Side-chain replacements in a minibinder against a DUF882 domain-containing protein

The target is a DUF882 domain-containing protein from Pseudomonadota.

Target sequence: MNNTAETLSRHRSRRLFLRNGVAAVSAGFFLPSIAQAATQFTGHEKKLFLNNLHTGERLQSVFWIEGKFVPESLREINYLLRDFRTDEVAKIDPKLLLLIHKLHHSVDASKSAQIISGYRSPKTNAALRKNSSNVAKKSYHMKGMAIDLRIGGVDLKYLQKAAKSLKGGGVGYYPKSQFLHIDTGPVRYWT

Starting binder sequence: MKFEIRVSADGIEIENAAYGKPFDKEEIKEIVALLEKHNLYYNILEYRNGRYRISVLRYRRKRR

Co-folded model of the target and the binder:
């Protein structure tokens, strides 16, 4: 579908508004110009589908195109995976995103990863440690290198086996709380 | 359909107007169909209150 240039040659007297308000009517005319400015790629892309269970936010993101991370997508993912208790945003290790993508594809590419925990600020980690001896003082969650997740319709034991087979870092199994911990630290497993 | 557009070096974001009615699912389908027609990559963030942000990336799929 490539008739956009022909459309642009007619009736382009009105400018699109780039601010609040009335841009809706003009969007169809503006998008063809944006498409022409976009860089062309042969479509080797990676997508993530993330559902933050605490904030209720859902993100569908193309985070990797033709061997490169997409900076805007990384920023949106950092926001989605922020410390939901403090709203602090930190950089999430891009290698963790590749690990989540590999895990998701190994079990079921059609379903979102349901996120229980992403980044943990020092304040949040300290508060959690007060209530449990099992919370590490230097959690990989504090480094943006860990995530607690499940995938709807995927048995947690099956998800655990898939994560272990990837050998991408730590894997923690939490059947009572119904989530799996994965990180990009040393390969290690626990229950 | 009412939305806000923000333009940056990385692309364009299409978002529910702060004081307007959230997009319904049919409106989202229409926006996505237009982006697909132009072979654009995009991200979709859905907030709890039913508002959306659609980020149009500066990348296109090649057609075959």
């Amino acid at each position: 579908m490539n008739n956009t240039a022909e459309t642009l040659s007619r009736h382009r007297s009105r400018r699109l508004f780039l601010r609040n308000g009335v841009a809706a009517v003009s969007a169809g005319f503006f998008l063809p110009s944006i498409a022409q400015a976009a860089t062309q790629f042969t479509g080797h892309e990676k997508k993530l589908f993330l559902n933050n269970l605490h904030t209720g936010e859902r993100l569908q993101s193309v985070f990797w195109i033709e061997g490169k991370f997409v900076p805007e997508s990384l920023r949106e993912i950092n926001y989605l995976l922020r410390d939901f208790r403090t709203d602090e945003v930190a950089k999430i290790d891009p290698k963790l995103l590749l690990l989540i993508h590999k895990l998701h594809h190994s079990v079921d590419a059609s379903k979102s990863a349901q996120i229980i925990s992403g980044y943990r600020s020092p304040k949040t980690n300290a508060a959690l440690r007060k209530n449990s001896s099992n919370v590490a003082k230097k959690s990989y969650h504090m480094k943006g290198m860990a995530i607690d997740l499940r995938i709807g319709g995927v048995d947690l034991k099956y998800l655990q086996k898939a994560a272990k087979s990837l050998k991408g870092g730590g894997v923690g199994y939490y059947p009572k709380s119904q989530f799996l911990h994965i990180d990009t630290g040393p390969v290690r497993y626990w229950t | 359909m009412k939305f806000e557009i923000r333009v940056s070096a990385d692309g364009i974001e299409i978002e529910n107007a702060a004081y307007g009615k959230p997009f319904d699912k049919e409106e989202i389908k229409e926006i996505v169909a237009l982006l697909e027609k132009h072979n654009l990559y995009y991200n979709i963030l859905e907030y709890r209150n039913g508002r959306y942000r659609i980020s149009v990336l500066r990348y296109r799929r090649k057609r075959r």

All structures and outcomes described here are computed by a structural model and, however plausible, have not been checked by measurement.

Round 1 puts methionine in place of Leu34, a binder helix residue that grazes target Gly28 and Leu31. The replacement is predicted to be neutral, and the starting design remains the baseline. The pose shifts and Met34 rests against target Ala27, apparently trading one modest nonpolar contact for another.

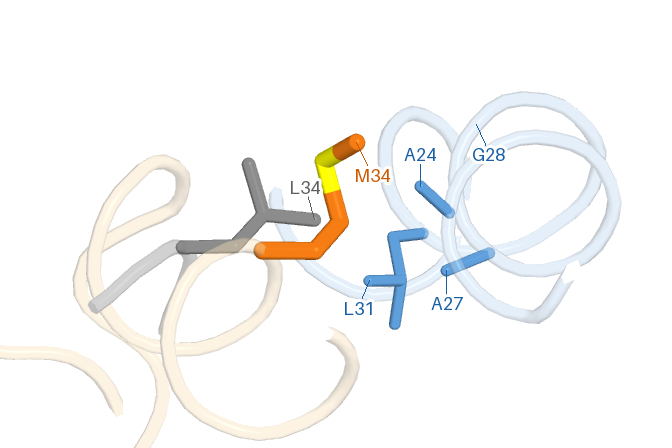
Methionine (orange) in place of binder Leu34 (gray), with target Ala24, Ala27, Gly28 and Leu31 in blue. The close-ups each come from a single predicted structure, whose polar contacts are dashed; only those that persist from model to model count as bonds in the text.

Round 2 tests tryptophan in place of Arg61, a binder strand residue lightly touching target Gln40, Phe41 and Glu45. It comes out level in the prediction and is not kept. Trp61 and binder Tyr42 now pack against target Phe41, but the shifted binder loses contacts with target Leu31, Pro32 and Ile34, which may cancel the gain.

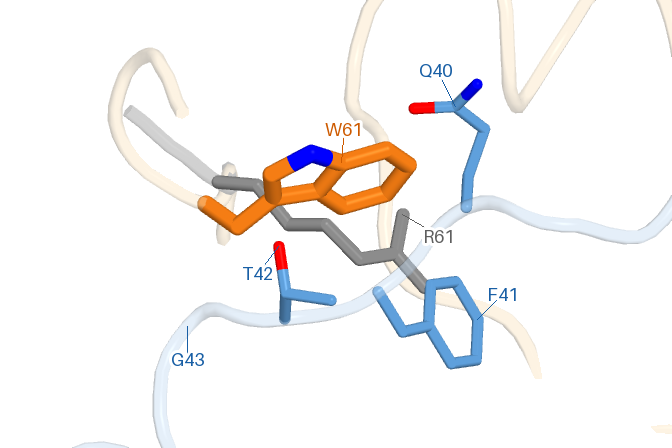
Tryptophan in place of binder Arg61, superposed, with target Gln40, Phe41, Thr42 and Gly43.

Round 3 introduces lysine in place of binder Tyr47, which lies on a strand against target Glu57. The calculation shows no preference, so tyrosine stays. Despite its opposite charge, Lys47 only brushes Glu57, and binder Arg48 loses its hydrogen bonds to the backbone of target His54 and Thr55. The ring seems dispensable here.

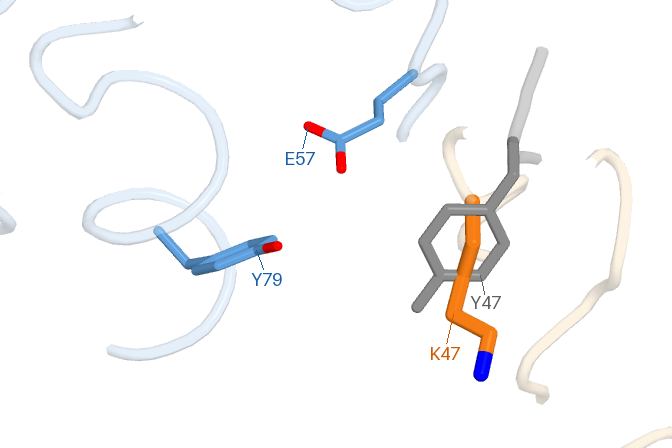
Lysine in place of binder Tyr47, with target Glu57 and Tyr79.

Round 4 combines leucine in place of binder Met1 with arginine in place of binder Gly11; the old residues just reach target Ala24 and Glu72, respectively. The pair is predicted to be neutral and is set aside. In a shifted pose, Leu1 packs against target Arg14 and binder Glu27 forms a salt bridge with it, but Arg11 lies near the like-charged target Arg75. Gains and penalties may balance.

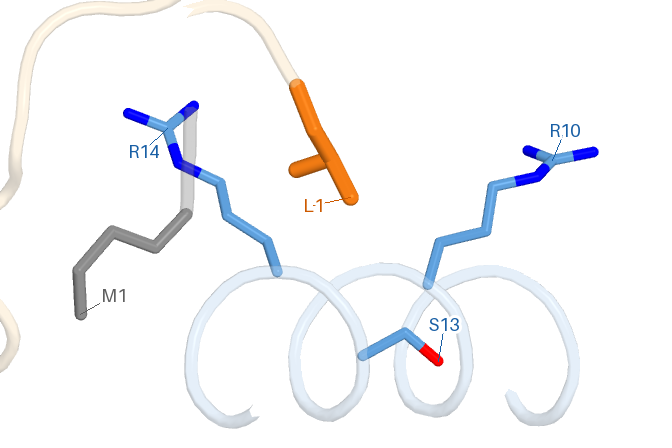
Leucine in place of binder Met1, superposed, with target Arg10, Ser13 and Arg14.

Round 5 places leucine in place of Ala18, a binder loop residue with no persistent target contact. This design comes out ahead in the prediction and becomes the baseline. Leu18 makes no lasting contact either, and the shifted binder gives up packing against target Leu31, Pro32 and Ile34. The contacts do not explain the gain.

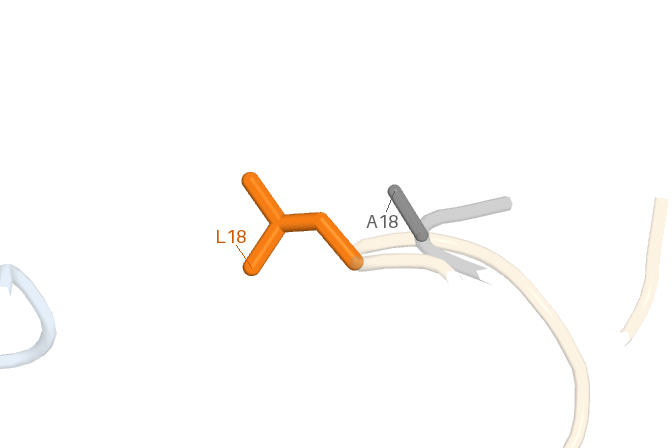
Leucine in place of binder Ala18, superposed, with no target residue close enough to draw.

Round 6 tries tyrosine in place of Leu45 and leucine in place of Tyr59, both on binder strands. Leu45 touches target Leu59, while binder Tyr59 covers target Ile65 and Val70. The combination is disfavored by the calculation and dropped. In a different pose, Tyr45 hydrogen-bonds to target Glu57 and packs against target Leu59, Tyr79 and Leu80, whereas the new leucine retains only Ile65. Reduced nonpolar coverage at binder position 59 may be the cost, although neither replacement is isolated.

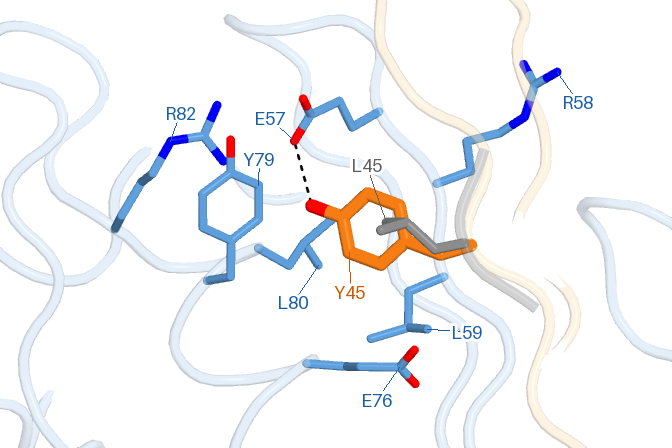
Tyrosine in place of binder Leu45, superposed, with nearby target residues including Glu57, Leu59, Tyr79 and Leu80.

Round 7 pairs leucine in place of binder Tyr59, the partner of target Ile65 and Val70, with glutamate in place of Lys25, a binder helix residue without stable target contact. The variant is predicted to be deleterious and is discarded. The pose changes, Glu25 finds no partner, and the leucine again holds only Ile65. This replacement is common to both setbacks, suggesting that the larger aromatic side chain suits the site better.

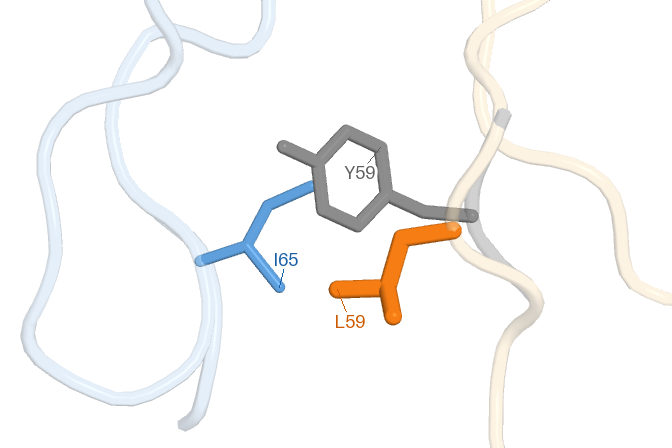
Leucine in place of binder Tyr59, superposed, with target Ile65.

Round 8 has histidine in place of binder Glu27, which makes no regular target contact, and glutamine in place of the binder's terminal Arg64, which hydrogen-bonds to target His44. The pair comes out behind in the prediction and is not retained. Neither new residue engages the target steadily. The missing His44 bond could contribute, as could the loss of binder Arg48's bond to the target His54 backbone.

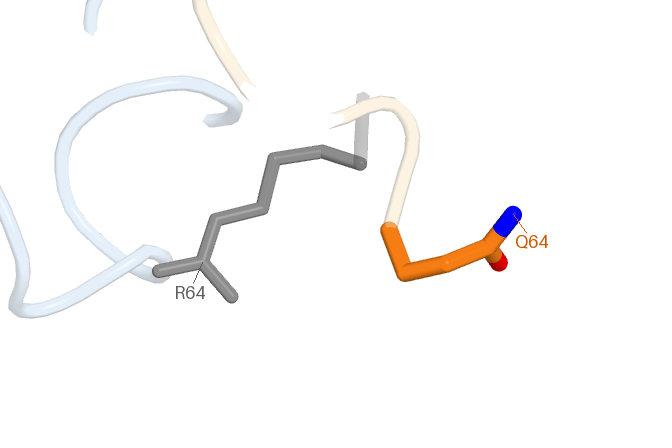
Glutamine in place of binder Arg64, superposed, with no target residue within drawing range.

Round 9 tests serine in place of Asn43. This binder strand residue lies against target Ser61 and hydrogen-bonds to target Ser73, Glu76 and the backbone of Val62. The calculation disfavors serine, so asparagine stays. Ser43 keeps Ser61 and Glu76 but loses the bonds to Val62 and Ser73, probably because a short hydroxyl cannot span partners that an amide can. Restored packing against target Leu31, Pro32 and Ile34 does not compensate.

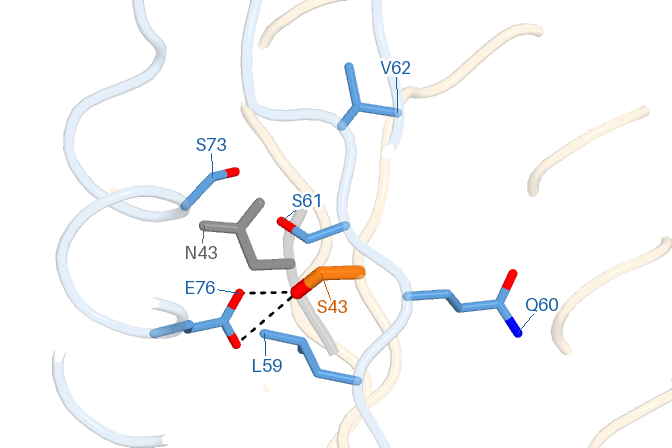
Serine in place of binder Asn43, with nearby target residues including Ser61, Val62, Ser73 and Glu76.

Round 10 puts phenylalanine in place of binder Tyr47, which in this baseline only skims target Thr4, Ala5, Leu8, Gly56 and Glu57. The predicted effect is neutral, leaving the baseline unchanged. Phe47 packs against target Tyr79 in a different pose. Together with the lysine result, this suggests a tolerant position.

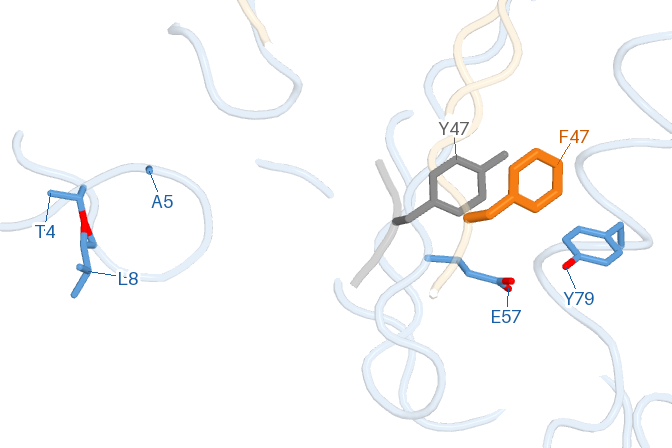
Phenylalanine in place of binder Tyr47, with target Thr4, Ala5, Leu8, Glu57 and Tyr79.

Round 11 introduces leucine in place of binder Lys2, which has no settled target contact, and glutamine in place of binder Glu46, which meets target Arg58 through backbone pairing, packing and a salt bridge. The design comes out behind in the prediction and is dropped. Leu2 gains no contact, and Gln46 preserves only the backbone bond. Removing the charge opposite Arg58 is a plausible cause, though it is not tested alone.

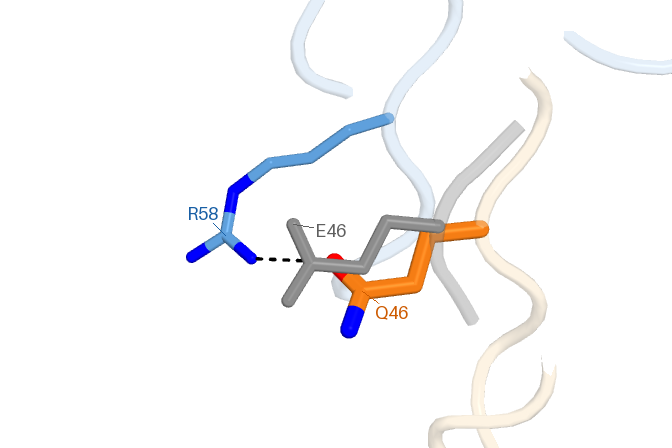
Glutamine in place of binder Glu46, with target Arg58.

Round 12 combines tyrosine in place of binder Met1, now without a consistent partner, and valine in place of Arg53, a binder strand residue resting on target Leu8. These replacements are predicted to be deleterious and are not kept. The binder adopts another pose, in which Tyr1 grazes target Arg14 and Val53 has no steady contact. Valine may lack the reach or charge useful here, but the two effects cannot be separated.

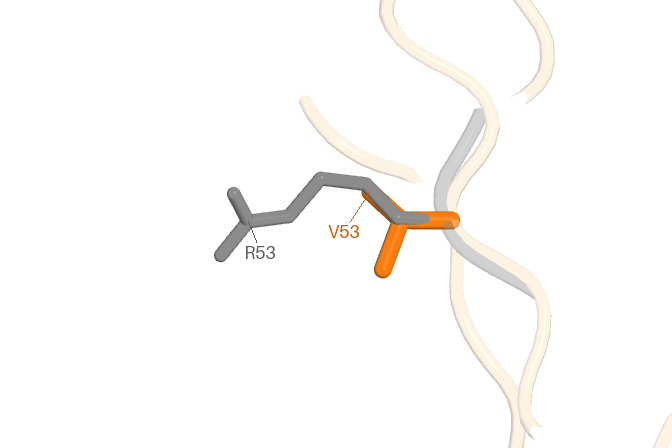
Valine in place of binder Arg53, superposed, with no target residue near enough to show.

Round 13 tries arginine in place of binder Ser8, which has no enduring target contact, and lysine in place of binder Ile44, which packs against target Gln60 and pairs with its backbone. The calculation strongly disfavors this variant, and the baseline stands. No reliable pose emerges, so new contacts cannot be assigned. Losing a β-branched residue might unsettle the pairing strand, but Arg8 could also be responsible.

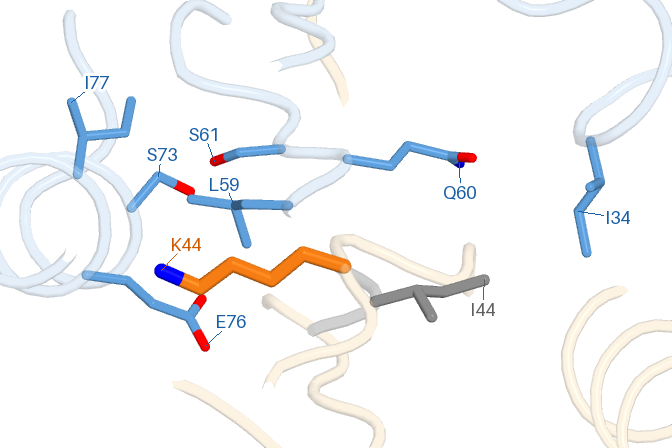
Lysine in place of binder Ile44, laid onto the baseline pose, with nearby target residues including Leu59, Gln60 and Ser61.

Round 14 sets tyrosine in place of binder Leu45, which touches target Leu59, and phenylalanine in place of Ser55, a binder strand residue just reaching target Glu76. The pair is predicted to be beneficial and becomes the baseline. The pose shifts, Tyr45 again hydrogen-bonds to target Glu57 and packs against target Leu59, Tyr79 and Leu80, and Phe55 lies against target Glu72. Binder Ile12 and His38 also pack against the target helix spanning Leu31 to Ala35. The larger rings probably fill the interface better, though neither can be credited alone. Tyr45's presence here further implicates the loss of binder Tyr59 in round 6.

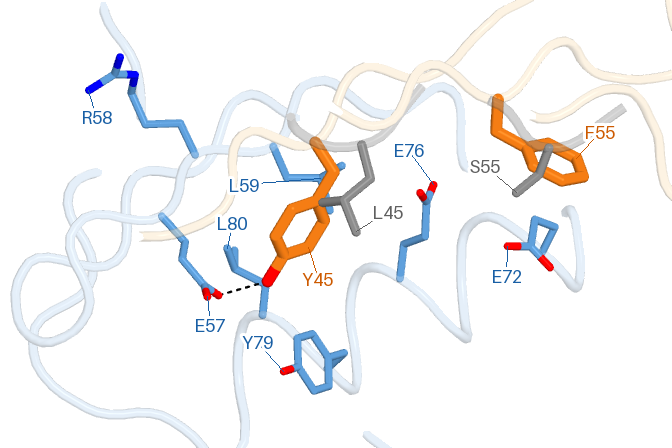
Tyrosine and phenylalanine in place of binder Leu45 and Ser55, with nearby target residues including Glu57, Leu59, Glu72, Tyr79 and Leu80.

Round 15 tests valine in place of Glu30 and histidine in place of Leu34, both on the binder helix. Glu30 brushes target Val22 and Ala24, and Leu34 packs against Ala24. The variant comes out behind in the prediction and is discarded. Val30 has no stable contact, and His34 meets target Leu31 in a shifted pose. A polar imidazole may suit this nonpolar surface less than leucine or methionine does, or valine may weaken the helix.

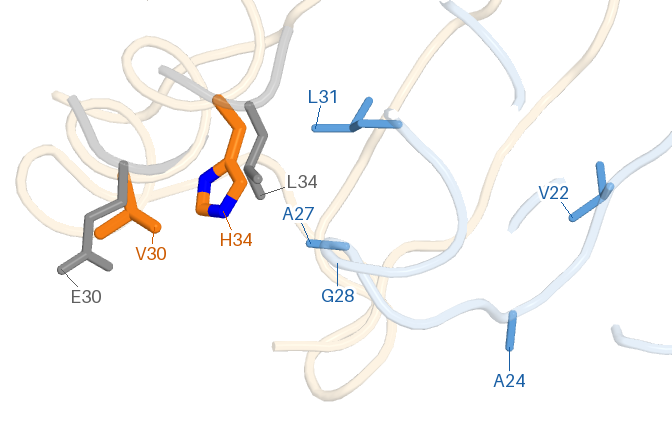
Histidine and valine in place of binder Leu34 and Glu30, with target Val22, Ala24, Ala27, Gly28 and Leu31.

The best design overall is that of round 14, which carries Leu18, Tyr45 and Phe55. It is favored over the start by the calculation, and its interface is modelled with confidence.

Final binder sequence: MKFEIRVSADGIEIENALYGKPFDKEEIKEIVALLEKHNLYYNIYEYRNGRYRIFVLRYRRKRR

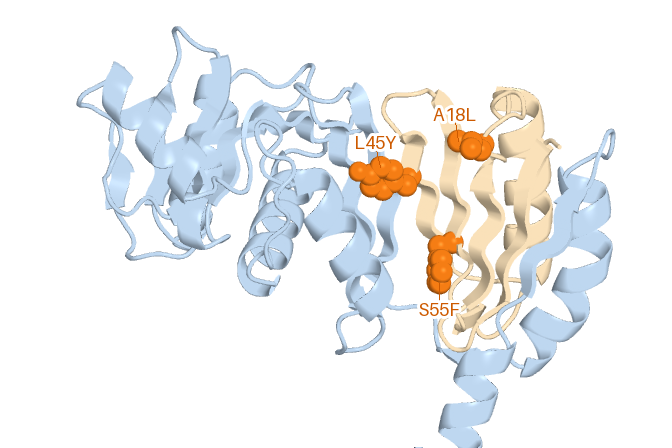
The final complex, with the target pale blue, the binder pale orange and side chains differing from the start as orange spheres.

The predictions favor a binder whose residues 43 to 46 run alongside the target strand from Arg58 to Val62. The clearest preference is for the Asn43 amide, bridging target Val62, Ser73 and Glu76. Paired replacements suggest keeping binder Ile44 against target Gln60, an acid at binder position 46 opposite target Arg58, and an aromatic residue at binder position 59 over target Ile65. Binder Tyr45, reaching the target's Leu59, Tyr79 and Leu80 patch, is favored together with Phe55 against target Glu72. Binder Leu18 also helps, for unexplained reasons.

Binder positions 47 and 61 appear tolerant, and position 34 accepts leucine or methionine. The predictions argue against serine at binder position 43 and, less firmly, against leucine at 59, histidine at 34, or removing Arg53 or Arg64. Above all, they disfavor combining lysine at 44 with arginine at 8.